Designing a minibinder for a Streptomyces DUF6221 family protein

This site on a DUF6221 family protein from Streptomyces poses a problem of mixed chemistry. Its largely helical surface places aliphatic and aromatic side chains close to charged ones, many of them acidic. A binder must cover the nonpolar groups while leaving the charges either water or a suitable partner.

Target sequence: MSDDLVQFLRNRLTDDERQAKAAMTYAAKDWFIETSGIVTTGPKDDVYTNDREVAEHIARHDPARILCDVEAKREVIRLAEAAHDYHETFLSGFAAEMEKALRLFAVAYADHPEYRDEWRPTPSSRPIVDETGSKL

Starting minibinder, 92 residues: SKAEEEAEERRVKLLEKAVEQLSRAGMSALGLIGFVALHDGDRDLMEFVKKLSEEGPSEDEIEKRLEEFLKKRPGDPERAKRILEIFRRYRN

A model of the two together, with the target as the first chain:
């Protein structure tokens, strides 16, 4: 498993964490939508949109959700590294699946200058995963 | 204690979110149980997953054997239910 991929992901997750925390300097960590297309981002803070679907998308990606996703992806990365060193026979297929997951995480950052196109996942027949995860 | 319950709830939420991320990336249900075992340091469950992975039984057979395995061993019954629920939720 590439140390460069792991380090790239850790750096990008730290960037996301920093941005979410910076937003919380003024805004709340949990955001809510009002029926009028307003996103309540704190007790005295709102974001206005002309479209309810845009407001719902904004509220869904509040700092609390971003920080939770960052924490979860960090745990996946930690265990991917641990799996690499644990009982090669048991984990040869598992380690490969973990690396594929890390490559998919990295696609979200493919526009970053340090992204390497060699990390791009091979086209596959795997199901398209809904970002909301609502079917889980 | 209250503090222990709160820490456990946070740990479980983190695990569930990580499982969701791995499932979205295409990890099999048995692979997800392997991840849970690794996350919790559960060597017996790791070995169980290893044996099933090598044998390659149907997901119906895996579910049956997983349920039996979890019933026979001492441990937290709520954890056992969560493990079985993860398999059931993410199996084909």

All structures and binding effects described here are computed predictions, not experimental measurements.

The starting binder meets the target mainly through its first two helices, with smaller contributions from the loop between them and from helix 3. Each mutant is made from, and compared with, the best design so far, called the reference. Initially, that is the starting design.

1. E54Q leaves predicted binding essentially unchanged. The mutation replaces a carboxylate in binder helix 3 with a neutral amide of similar size. Neither Glu54 nor Gln54 makes a persistent contact with the target, which probably explains why the charge matters so little. The starting design remains the reference.

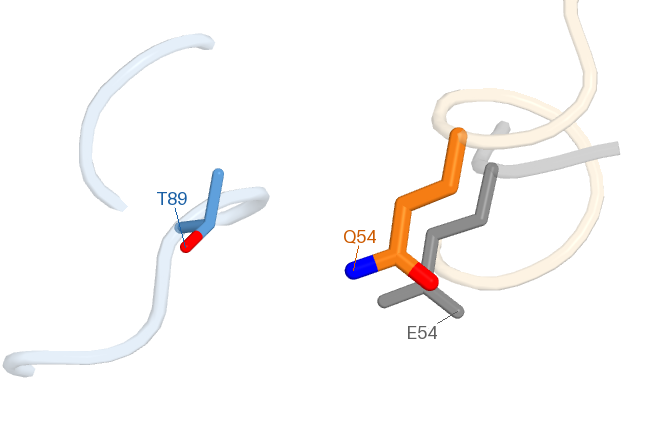
E54Q is shown with target Thr89, with the old side chain in gray, the new one in orange and the target in blue. The close-ups each come from a single predicted structure, whose polar contacts are dashed; a bond that most other predictions lack is treated as absent in the text.

2. L38P makes predicted binding much weaker. Leu38, in binder helix 2, rests against target Leu79, Ala83 and Phe94, whereas the mutant cannot be placed reliably on the target. Proline shortens the nonpolar reach and lacks the backbone NH needed for a helical hydrogen bond, so both packing and helix shape may suffer.

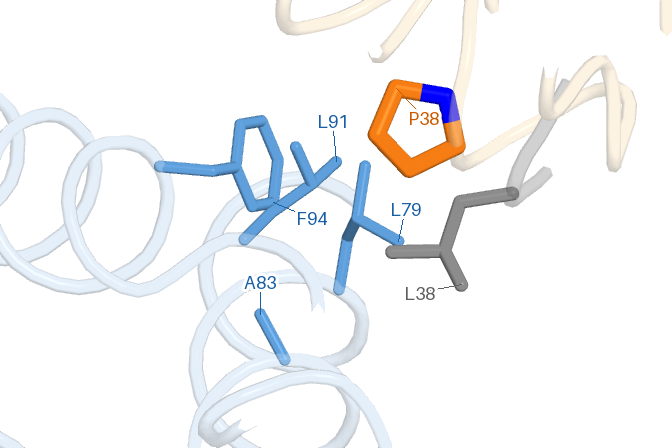
L38P is shown with target Leu79, Ala83, Leu91 and Phe94.

3. With L22Y+E54Y, predicted affinity falls sharply. Leu22 in binder helix 1 originally meets target Val76, while binder Glu54 has no lasting partner. The mutant has no dependable binding arrangement. Crowding by the larger, hydroxyl-bearing Tyr22 is a plausible cause, although the two mutations are not tested separately.

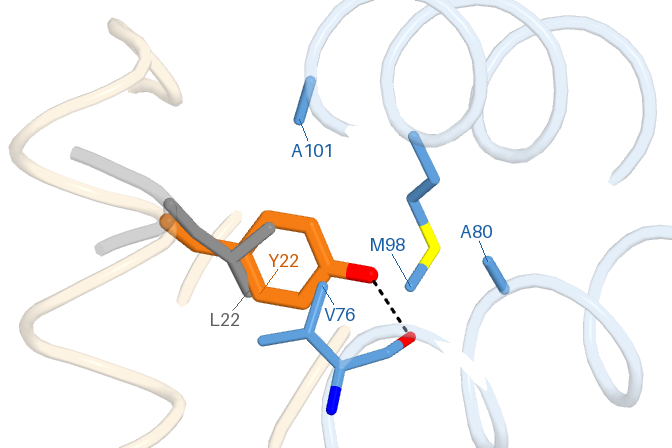
L22Y is shown with target Val76, Ala80, Met98 and Ala101.

4. L22I+L38K is expected to reduce affinity greatly. The two binder leucines contact nonpolar target residues in the reference, and no reliable complex emerges once they are replaced. Isoleucine changes only the branching at position 22, but lysine brings a charge toward target Leu79, Ala83 and Phe94. The cost of burying that charge is the likelier explanation, though the pair cannot prove it.

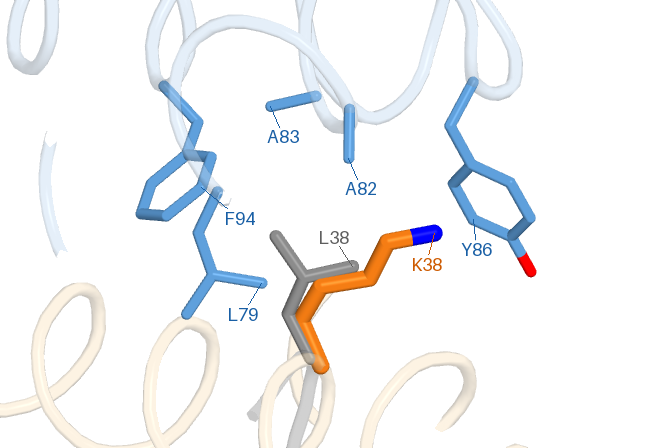
L38K, overlaid on the earlier design's pose, is shown with target Leu79, Ala82, Ala83, Tyr86 and Phe94.

5. For L14F, predicted binding is much weaker. Leu14 in binder helix 1 lies against target Glu71, whose side chain offers nonpolar methylene groups as well as a charge. The mutant's placement is uncertain, leaving no new contacts to interpret. A rigid aromatic ring may fit this surface less easily than leucine does.

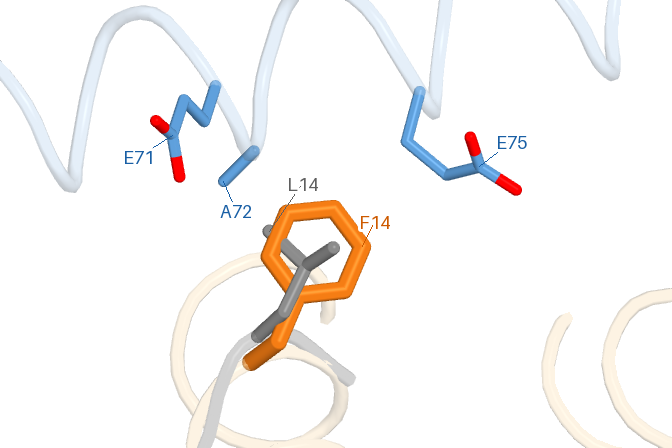
L14F is shown with target Glu71, Ala72 and Glu75.

6. L22F sharply lowers predicted affinity. Binder Leu22 contacts target Val76, but the phenylalanine version yields no trustworthy bound structure. Since both side chains are hydrophobic, the result suggests a limit on size or shape at this position.

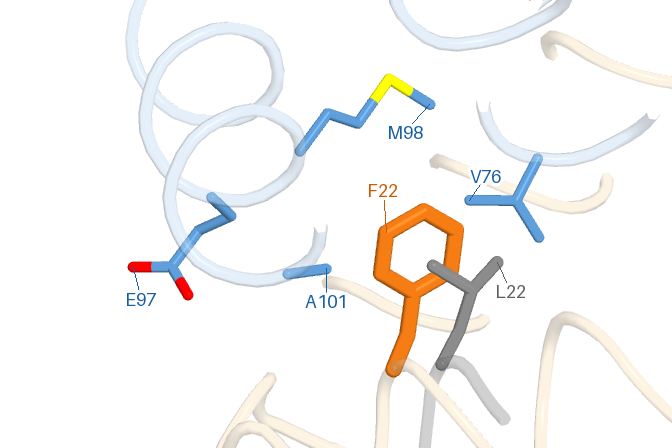
L22F is shown with target Val76, Glu97, Met98 and Ala101.

7. L22Q reduces predicted binding. Where binder Leu22 sits against target Val76, Gln22 only grazes that residue and target Glu97, Met98 and Ala101. Binder Met27 also loses its contact with target Glu97, and binder Phe35 its contact with target Phe94. A polar amide appears to be a poor substitute for hydrocarbon here, loosening the surrounding interface too.

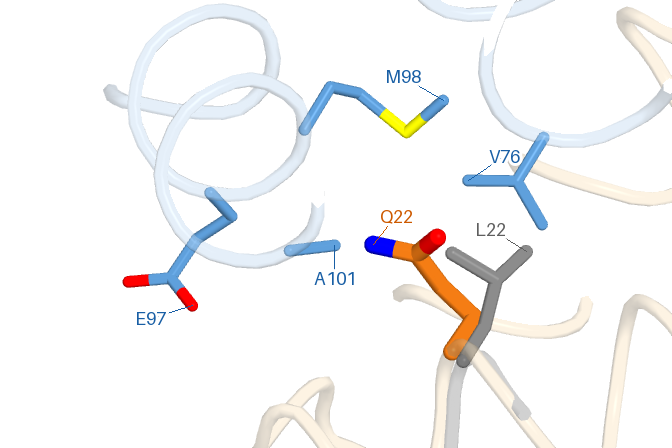
L22Q is shown with target Val76, Glu97, Met98 and Ala101.

8. With L22I+A25F, predicted binding is about the same. Binder Ile22 meets target Met98 and Ala101 in place of Val76. Further along helix 1, Phe25 keeps alanine's contact with target Ala101 and extends to Leu104 and Phe105. The binder shifts, bringing its Gln21 against target Ala72 and its Val49 against target Leu91. These added contacts bring no clear benefit, so the starting design is still the reference.

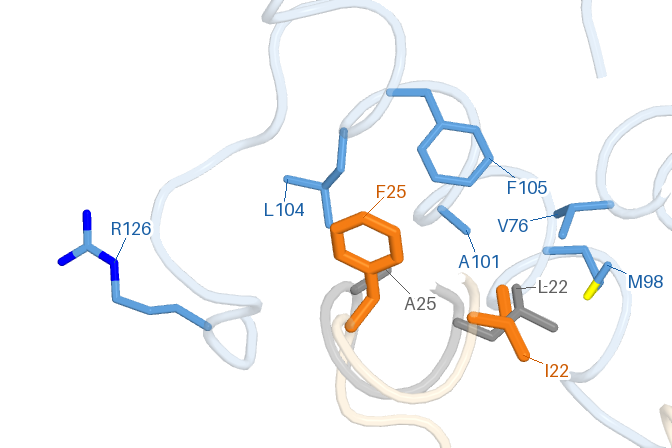
L22I+A25F is shown with target Val76, Met98, Ala101, Leu104 and Phe105.

9. L14E causes a large fall in predicted affinity. Binder Leu14 lies against target Glu71, so the mutation would put two carboxylates side by side. No reliable complex is obtained, but charge repulsion and the loss of nonpolar surface are both reasonable explanations.

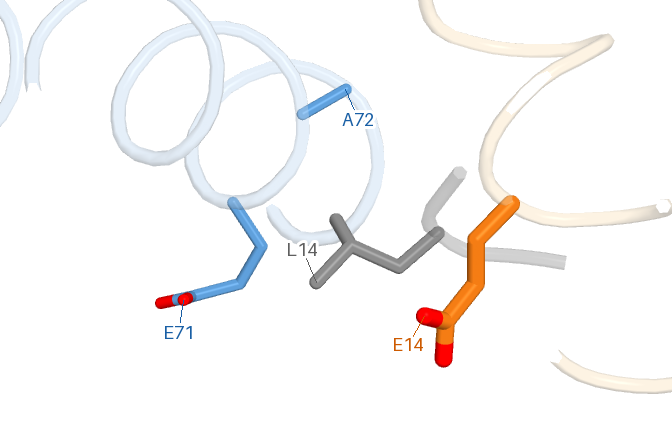
L14E is shown with target Glu71 and Ala72.

10. G31S makes predicted binding stronger. Gly31 in binder helix 2 only brushes target Phe94, whereas Ser31 forms a hydrogen bond to target Glu97. The small hydroxyl probably helps by giving the carboxylate a partner without demanding much room. G31S is carried forward, and this mutant becomes the reference.

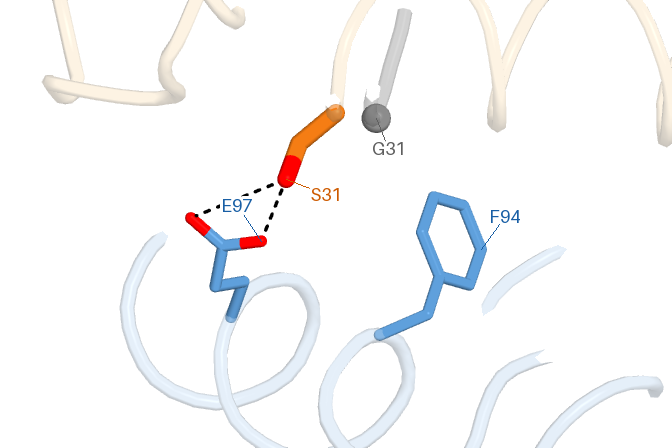
G31S is shown with target Phe94 and Glu97.

11. L22F, now made alongside Ser31, greatly reduces predicted binding. Binder Phe22 keeps leucine's contact with target Val76 and adds Met98 and Ala101. Along helix 1, binder Lys17 moves away from target Arg65 and switches its salt bridge from target Asp69 to Glu71. Binder Ala18 gains target Glu75, while binder Leu14 loses target Ala72. The ring may be accommodated only at the expense of the helix's fit elsewhere.

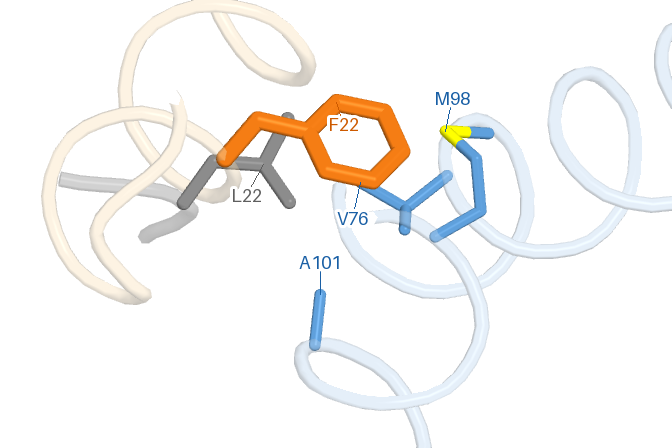
L22F is shown with target Val76, Met98 and Ala101.

12. With A18M, predicted affinity rises. Ala18 in binder helix 1 scarcely reaches target Ala72 and Val76, but Met18 settles against both and against Glu75. Its long, flexible side chain seems to fill unused space. That apparently outweighs the loss of binder Leu14's contact with target Glu75, binder Phe35's contact with target Val76, and binder His39's hydrogen bond to target Glu75. The reference now carries A18M+G31S.

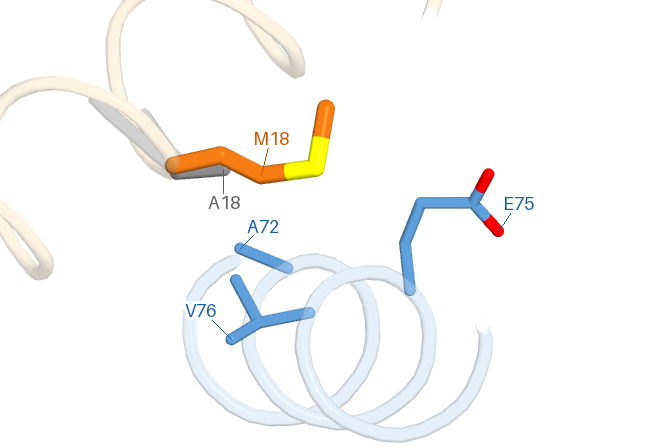
A18M is shown with target Ala72, Glu75 and Val76.

13. F35V leaves predicted affinity roughly level. Phe35 in binder helix 2 spans target Leu79, Phe94 and Met98, of which the smaller valine retains only Phe94. Binder Met18 trades target Ala72 for Leu79, binder His39 loses target Leu79, and binder Lys13 gains target Cys68. This repacking may compensate for the missing ring. The mutation is not carried forward.

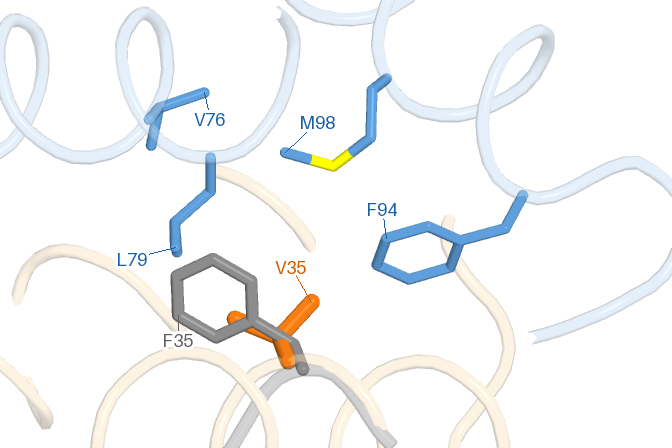
F35V is shown with target Val76, Leu79, Phe94 and Met98.

14. F35Y is expected to reduce affinity greatly. Binder Tyr35 contacts target Leu79, Phe94 and Met98, just as phenylalanine does. Elsewhere, binder His39 gains target Glu75 and binder Gln21 loses target Lys73. These contacts do not explain so large an effect. One possibility is that the added hydroxyl gives up water without finding a hydrogen-bond partner in its nonpolar surroundings.

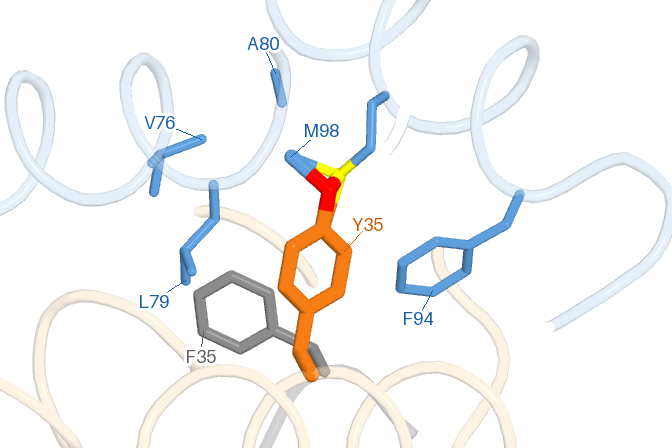
F35Y is shown with target Val76, Leu79, Ala80, Phe94 and Met98.

15. For S31P+H39Y, predicted binding is weaker. In binder helix 2, Pro31 still touches target Glu97 but cannot supply serine's hydrogen bond. Tyr39 keeps histidine's contact with target Leu79 and adds Glu75. Binder Leu14 and Ala25 gain target Glu75 and Leu104, respectively, while binder Val49 loses target Leu91. The missing hydrogen bond may be responsible, but an effect of Tyr39 cannot be excluded.

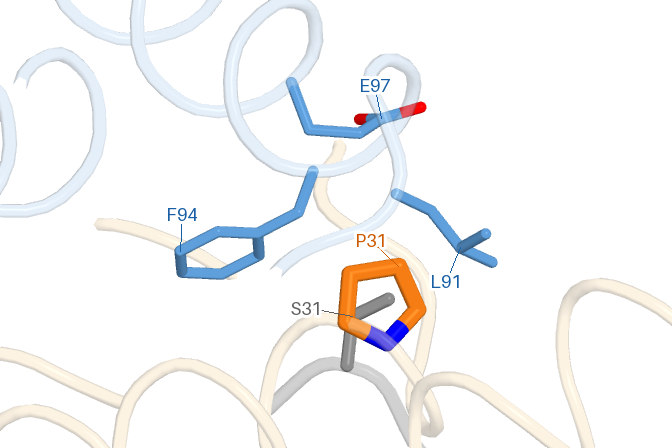
S31P is shown with target Leu91, Phe94 and Glu97.

16. F35H makes predicted binding much weaker. Binder His35 retains target Phe94 and Met98 but loses Leu79, and the binder shifts. Its Lys17 leaves target Arg65 and the salt bridge with Asp69, and its Leu14 trades target Ala72 for Glu75. Binder Met18 gains target Leu79, and binder His39 hydrogen-bonds to target Glu75. Because valine is tolerated at position 35 while tyrosine and histidine are not, polarity seems more damaging than lost bulk.

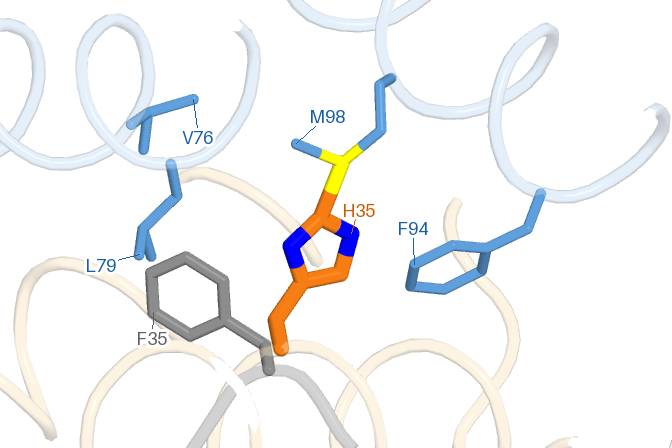
F35H is shown with target Val76, Leu79, Phe94 and Met98.

17. With L14M+L22V, predicted affinity falls. Both binder positions keep their partners: target Glu71 and Ala72 for Met14, and target Val76 for Val22. Binder Met18 gains target Leu79, and binder Arg24 forms a salt bridge with target Glu131, although binder Glu20 also approaches that negative charge. The contacts offer no clear explanation, and neither mutation can be blamed alone.

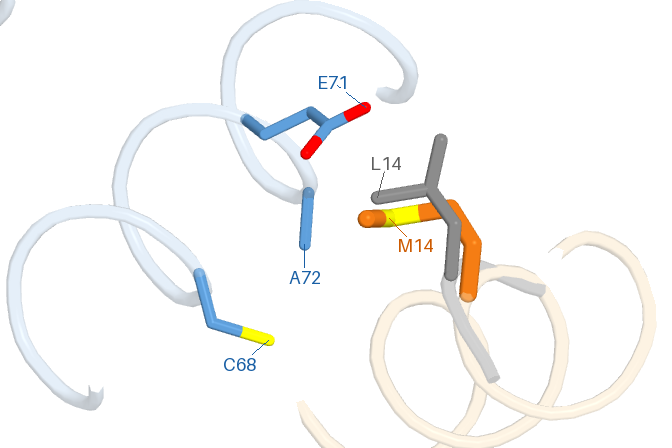
L14M is shown with target Cys68, Glu71 and Ala72.

18. M46D reduces predicted binding. Met46 in binder helix 3 lies against Phe90 in a target loop, whereas Asp46 only skims target Phe90 and Leu91. Binder Ala25 gains target Leu104, but the hydrogen bond between binder Ser31 and target Glu97 disappears. A short, charged side chain is probably ill suited to covering this hydrophobic loop.

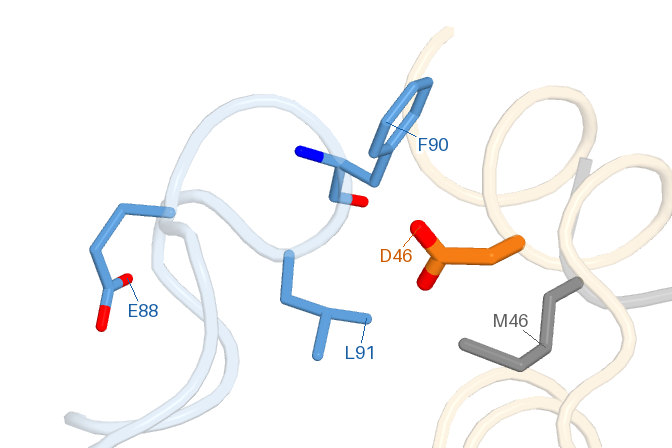
M46D is shown with target Glu88, Phe90 and Leu91.

19. G34M+L38M is expected to enhance affinity. In binder helix 2, Gly34 hardly reaches target Phe90, while Met34 covers Phe90, Leu91 and Phe94. One turn away, binder Leu38 contacts only target Phe94 in the reference, and Met38 adds Leu79, Ala82, Ala83 and Phe90. Binder Lys50 gains a hydrogen bond to the backbone of target Glu88, binder Ser53 replaces Val49 against target Leu91, and binder His39 loses target Leu79. The flexible methionines appear to fill out this hydrophobic patch, though their separate contributions are unknown. Both join the reference.

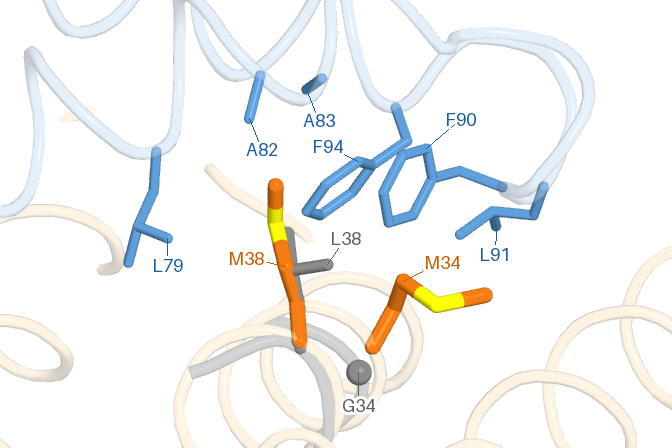
G34M+L38M is shown with target Leu79, Ala82, Ala83, Phe90, Leu91 and Phe94.

The best design overall carries A18M+G31S+G34M+L38M. Its predicted binding is much stronger than that of the starting design, and its interface is modelled with confidence.

Final sequence: SKAEEEAEERRVKLLEKMVEQLSRAGMSALSLIMFVAMHDGDRDLMEFVKKLSEEGPSEDEIEKRLEEFLKKRPGDPERAKRILEIFRRYRN

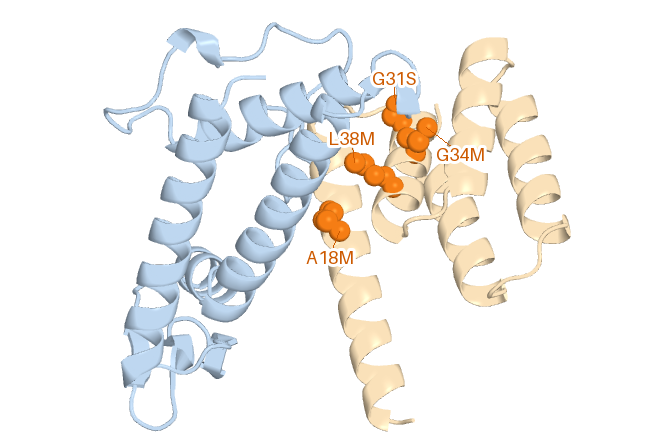
The whole final complex is shown with the target in pale blue, the binder in pale orange and the side chains that differ from the start as orange spheres.

The predictions favor a binder that covers the target's hydrophobic surface with well-fitted nonpolar side chains. In binder helix 1, this means Met18 against target Ala72, Glu75 and Val76, flanked by leucines at positions 14 and 22. In helix 2, the Met34 and Met38 pair joins Phe35 over the target patch that includes Leu79, Phe90, Leu91, Phe94 and Met98, with valine an acceptable alternative at binder position 35. Binder Met46 adds cover for target Phe90. Each gain involves replacing a glycine or alanine that falls just short of the target, which makes such positions worth examining first.

Polar groups are favored where they have a partner: binder Ser31 hydrogen-bonds to target Glu97, and binder Arg10 and Lys17, though never varied, form modelled salt bridges with target Glu71 and Asp69. On the binder, the predictions argue against aromatic rings at positions 14 and 22, polar groups at 22 and 35, acidic side chains at 14 and 46, and proline at 38. Lysine at 38 and proline at 31 also look unfavorable, although each is seen only in a double mutant. Extra contacts alone do not ensure stronger predicted binding, which also appears to depend on each side chain matching the shape and polarity of the surface it meets.